The target is a DUF3168 domain-containing protein.

Target sequence: MFKSVSDELFGFFSGLSDFNAVMKREVDGNDKTFLFPIVALEGNTLPLTTYYLGERTPDTKDRSQLNLVVIFWFDQSSYDACCAFADVMVNKIDEKYNFLSASIDYNEESFTYSAMVSFNLL

Starting minibinder sequence: DELMRGIFAFLDQVKIIFSAQRGAGDLADALREASRRLREARPSERADIIDDTRRELARLAKSKPAEIREVHAIVDDELERFARRLRQ

Backbone model:
Amino acid sequence: MFKSVSDELFGFFSGLSDFNAVMKREVDGNDKTFLFPIVALEGNTLPLTTYYLGERTPDTKDRSQLNLVVIFWFDQSSYDACCAFADVMVNKIDEKYNFLSASIDYNEESFTYSAMVSFNLL
Amino acid sequence: DELMRGIFAFLDQVKIIFSAQRGAGDLADALREASRRLREARPSERADIIDDTRRELARLAKSKPAEIREVHAIVDDELERFARRLRQ
């Protein structure tokens, strides 16, 4: 279940022109989509996107919920770009998945902005 | 210097993941402590701090659900690689 949903989500994001405008770029002569399940390993440049699937939230009245957490990582000079991208992506993803929350934080150790957005996959 | 920036970026990513997962708050706390120690450490102390962190995470992860243990395995592999690079 998680692997097939993760693969579907990778395909969904990598098919969005608004996503690719920021997260797809040439590396060593080849296009690379800076989209990584869970963590981006060392050596990847910003901006990049990580995502993971949250635990289902069982409830006696709920059938089931699977949450998507997406994190957009931007360098310290790119606060406005981070905000603008997060706004666009929340609206795009909300067309398909139910929006839950968004926040932007500054990470002092890595000198990055992270925009964390969450959705219910239903 | 570039290696340390990469280490901090990795730790920031994992802190967010563990902070958002129910039952993984203590793992996130261990990573916050690791970041604090690394900021204040002399270069000669860094690899040992990483190894201490690996031991603490392994102890905490034993009792966690499979989803958290899978993330922990990824983290442990990367921290081991960092410790080796710091000692070279």

All structures and binding outcomes described here are computational predictions, not measurements.

The first variant changed the binder from Q to S at position 13 and from I to V at position 16. Predicted affinity was lower, so the starting design remained the current lead. In the binder's first helix, Q13 had hydrogen-bonded to the backbone of target A40 and touched target W73, while I16 had rested against target I71, W73 and M116. Shorter side chains may have left this largely nonpolar surface poorly covered, but the variant could not be placed reliably on the target, and neither edit was tested alone.

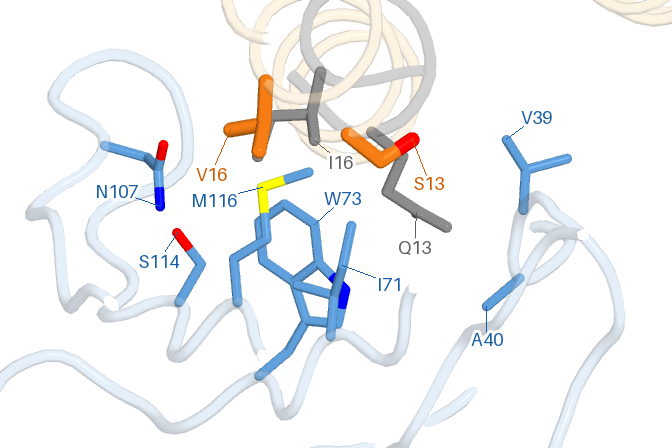
Binder edits Q to S at position 13 and I to V at position 16, with old side chains in gray, new ones in orange and target residues, including A40, I71, W73 and M116, in blue. Throughout, dashed lines are the polar contacts of just the one model drawn; some don't hold up in repeat predictions, and the text doesn't count them.

Changing D to A at position 12 left predicted affinity about the same, and the edit was not kept. This first-helix aspartate had hydrogen-bonded to target S110 but lay near the like charge of target E109. Alanine gave up both interactions and touched target W73, so losses and gains may have cancelled.

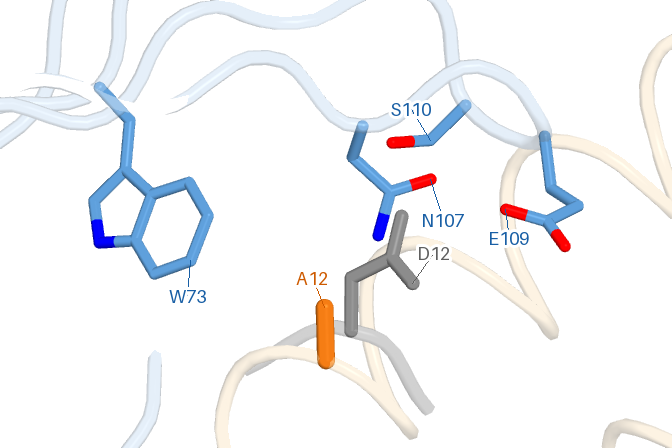
D to A at binder position 12, with target W73, N107, E109 and S110.

With A to F at position 9, predicted affinity was much higher, and this variant became the current lead. The alanine, also in the first helix, had only grazed target S110. Phenylalanine reached target L46, L48, W73, S110 and T112, probably burying a hydrophobic patch that a methyl group had left open.

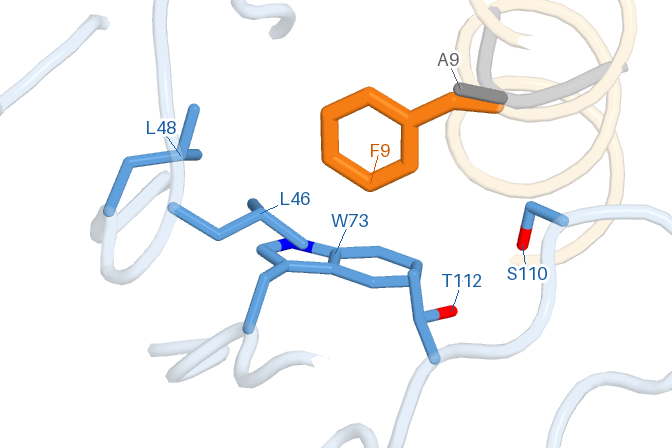
A to F at binder position 9, among target L46, L48, W73, S110 and T112.

An edit of E to Y at position 67, in the fourth helix, made little difference to predicted affinity and was set aside. The glutamate had no persistent partner in the current lead, whereas tyrosine hydrogen-bonded to the backbone of target L53. Elsewhere, binder F8 lost contact with target S110. A new hydrogen bond may gain little when it merely replaces one with water.

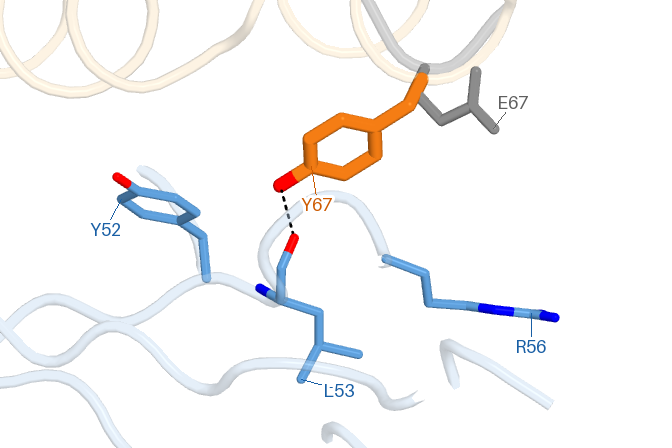
E to Y at binder position 67, near target Y52, L53 and R56.

The next variant combined D to S at position 1 with I to F at position 17. Its predicted affinity was higher, and both edits were carried forward. Binder position 1 made no lasting target contact in either form. In the first helix, F17 lay against target I38 and Y52, as isoleucine had. Around it, binder I16 and A20 gained contact with target Y52 and binder D12 with target W73, although D12 lost its bond to the backbone of target S110. Better seating of the helix around the aromatic ring is a plausible explanation, but the edits were not separated.

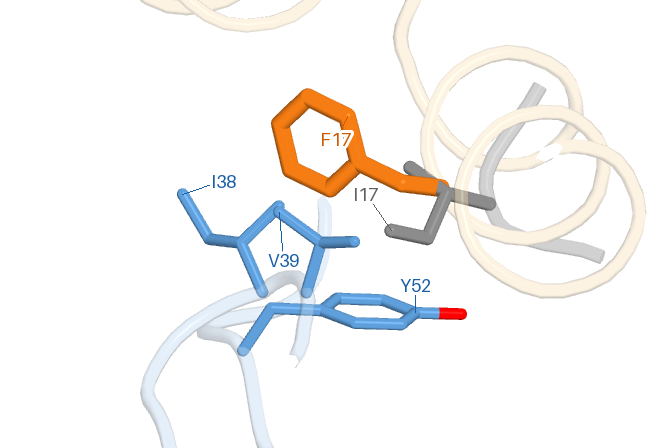
I to F at binder position 17, beside target I38, V39 and Y52.

Pairing R to A at position 5 with F to R at position 9 gave similar predicted affinity, and the current lead stood. Binder R5 had leaned on target F111, while alanine touched target S110. Binder R9 retained the ring's contacts with target L46, W73 and T112 and added a hydrogen bond to T112. Arginine's long aliphatic stem may have substituted for much of the ring.

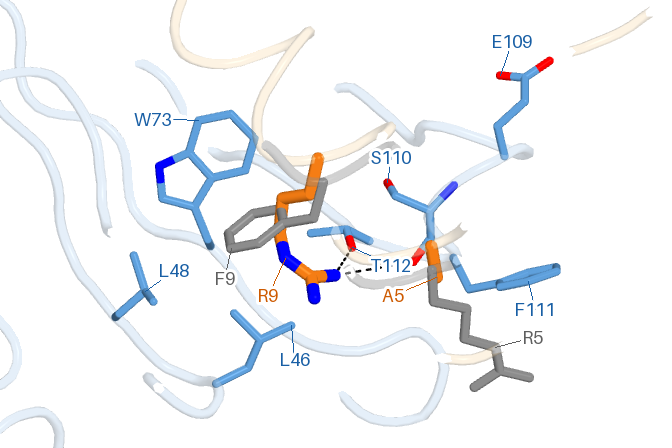
R to A at binder position 5 and F to R at position 9, with target L46, W73, S110, F111 and T112.

After F to Y at position 8, predicted affinity was essentially unchanged, and phenylalanine was retained. Either ring in this first-helix position rested on target E109 and S110, suggesting that the hydroxyl added little. A salt bridge also appeared between binder R81 and target E42, without evident benefit.

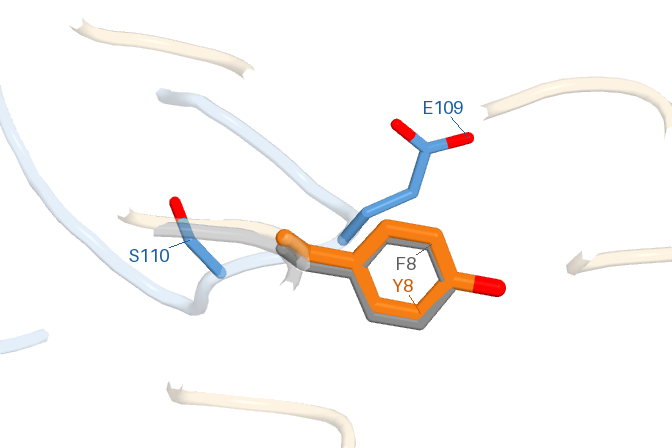
F to Y at binder position 8, next to target E109 and S110.

In the second helix, S to G at position 35 hardly moved predicted affinity and was not adopted. Serine had only brushed target E109, and glycine had no stable contact, so there was probably little to lose locally. Farther away, binder V14 gained contact with target V39, while binder F9 lost contact with target S110.

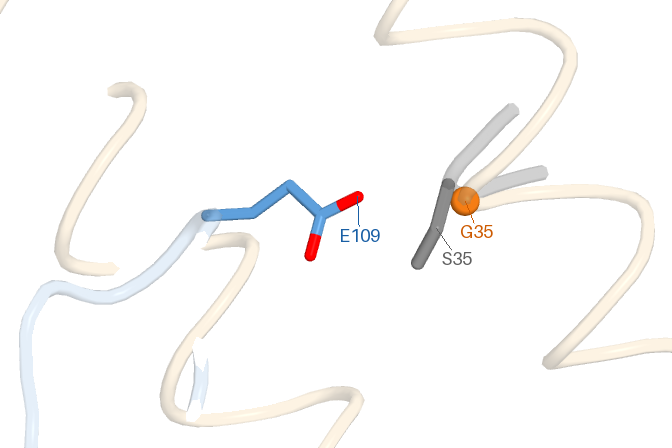
S to G at binder position 35, with target E109.

The variant with F to M at position 82 roughly matched the current lead in predicted affinity and did not replace it. The fourth-helix phenylalanine had lain against target E42, a contact methionine did not maintain. That pairing of a ring with a charged loop residue apparently contributed little.

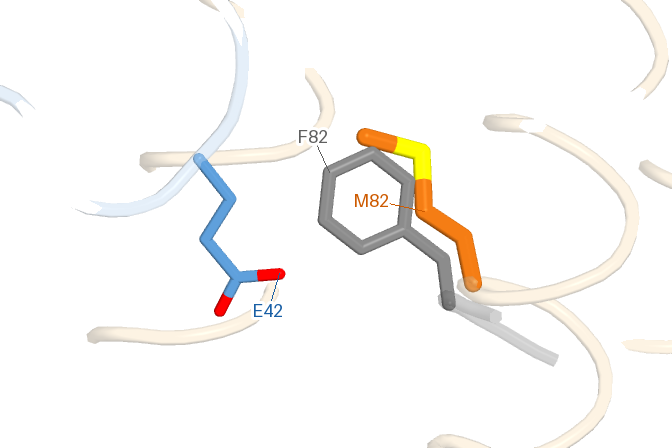
F to M at binder position 82, with target E42.

Changing F to I at position 10 also left predicted affinity level, and the edit was dropped. This first-helix side chain exchanged target V39 for target L41, while binder V14 picked up V39 and binder Q13 gained contact with target A40. The target loop seemed to stay comparably covered either way.

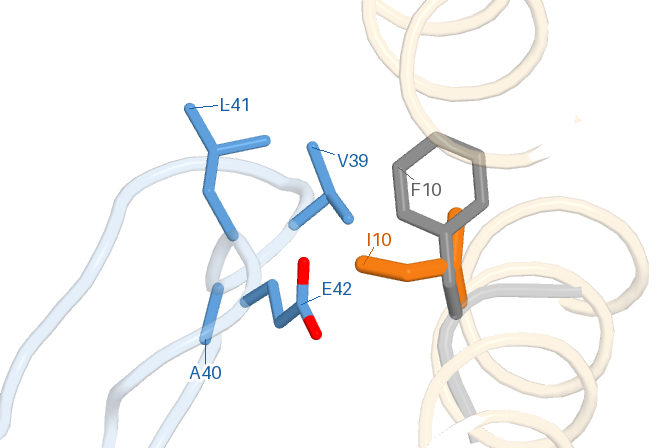
F to I at binder position 10, alongside target V39, A40, L41 and E42.

For F to R at position 17 together with R to K at position 85, predicted affinity was lower, and neither edit was kept. Binder R17 still touched target Y52 but not I38, and binder I16 lost its contacts with target Y52 and I71. In the fourth helix, K85 preserved the salt bridge to target E42. Placing a charge on the hydrophobic surface at position 17 was therefore the likelier cause, though no variant isolated it.

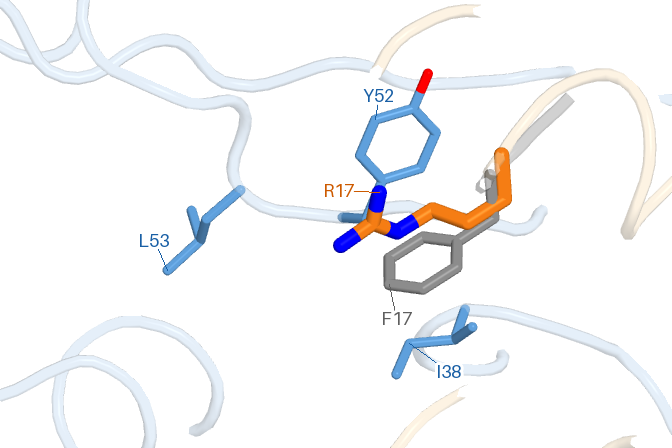
F to R at binder position 17, near target I38, Y52 and L53.

With F to L at position 9, predicted affinity stayed about where it was, and the current lead kept phenylalanine. Leucine held on to target W73 but gave up target L46, L48, S110 and T112. Phenylalanine, arginine and leucine all reached W73, whereas alanine did not, which suggests that reaching this tryptophan mattered more than aromaticity or breadth of contact.

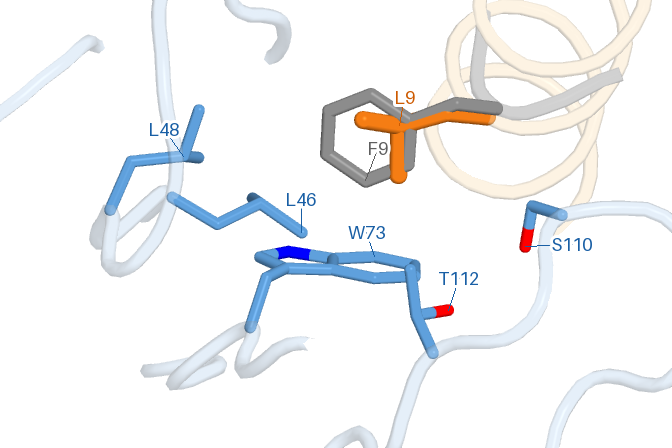
F to L at binder position 9, with target L46, L48, W73, S110 and T112.

An edit of D to L at position 12 gave higher predicted affinity and was carried into the current lead. Aspartate had touched target W73 and hydrogen-bonded to target S110, close to the negative charge of target E109. Leucine settled against target W73 and N107 with no such repulsion, and binder Q21 gained a hydrogen bond to the backbone of target L53. Alanine had also removed the charge, in an earlier background and without benefit, so leucine's larger nonpolar surface probably contributed.

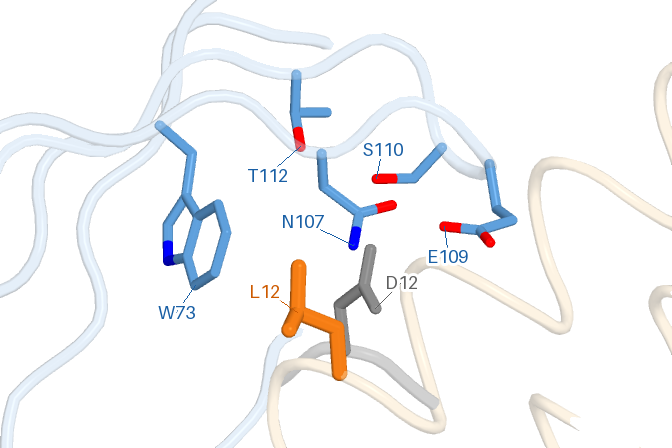
D to L at binder position 12, among target W73, N107, E109 and S110.

Changing V to L at position 14 had no appreciable effect on predicted affinity, and valine stayed. Both side chains met target V39 from the first helix, and the extra carbon found no new partner.

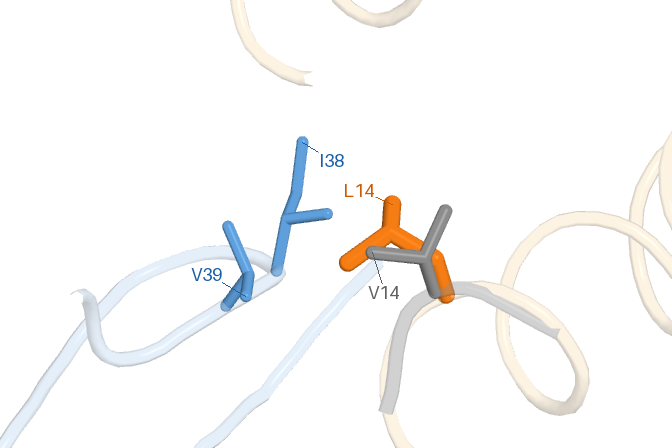
V to L at binder position 14, beside target I38 and V39.

In the loop after the first helix, R to S at position 22 yielded comparable predicted affinity and was not retained. Arginine had formed a salt bridge with target E55. Serine stayed against that residue and made a backbone hydrogen bond to it, which may have compensated for the lost charge pair.

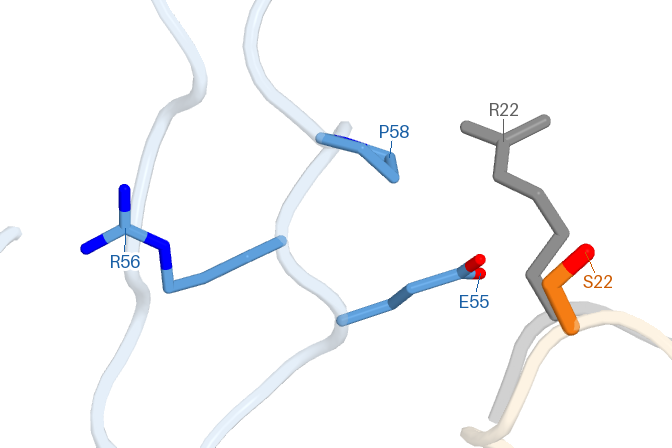
R to S at binder position 22, near target E55, R56 and P58.

With E to I at position 67, predicted affinity was again little changed, and the current lead held. Both residues made only glancing contact with target F2. Like the tyrosine variant, this suggested a peripheral position with little chemical preference.

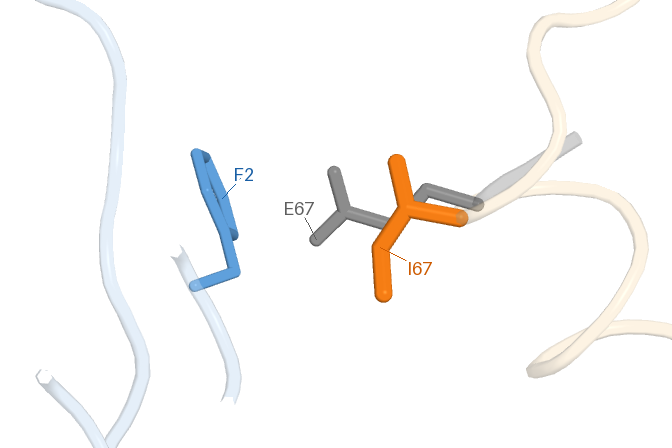
E to I at binder position 67, with target F2.

The best design overall carried D to S at position 1, A to F at position 9, D to L at position 12 and I to F at position 17. Its predicted affinity was much higher than that of the starting design, and its interface was modelled with confidence.

Final sequence: SELMRGIFFFLLQVKIFFSAQRGAGDLADALREASRRLREARPSERADIIDDTRRELARLAKSKPAEIREVHAIVDDELERFARRLRQ

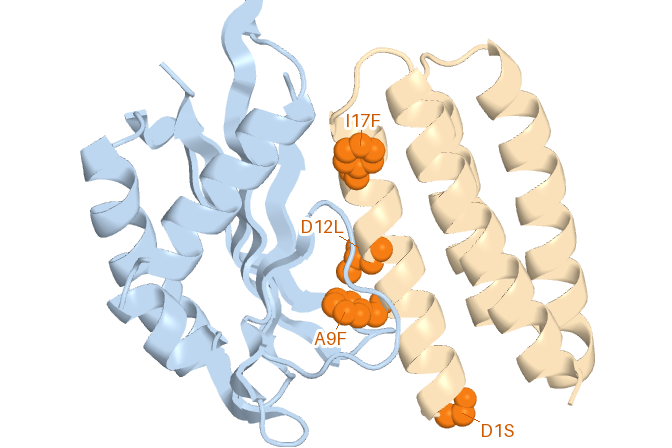
The whole final complex, with the target in pale blue, the binder in pale orange and side chains that differ from the start as orange spheres.

Against this target, the predictions favor a binder whose first helix lays a largely nonpolar face across target W73 and Y52. Binder position 9 is best served by a side chain long enough to reach W73: phenylalanine and leucine did similarly well, as did arginine in a paired edit. At binder position 12, near target W73 and E109, leucine is preferred to aspartate or alanine. At binder position 17, paired edits point to an aromatic ring against target I38 and Y52. Binder Q13, bonded to the backbone of target A40, and binder I16, against target Y52, W73 and M116, complete the face.

The predictions argue against alanine at position 9, against shortening positions 13 and 16 together, and probably against arginine at position 17. The substitutions tried at binder positions 8, 10, 14, 22, 35, 67 and 82 were tolerated but brought no clear gain in predicted affinity.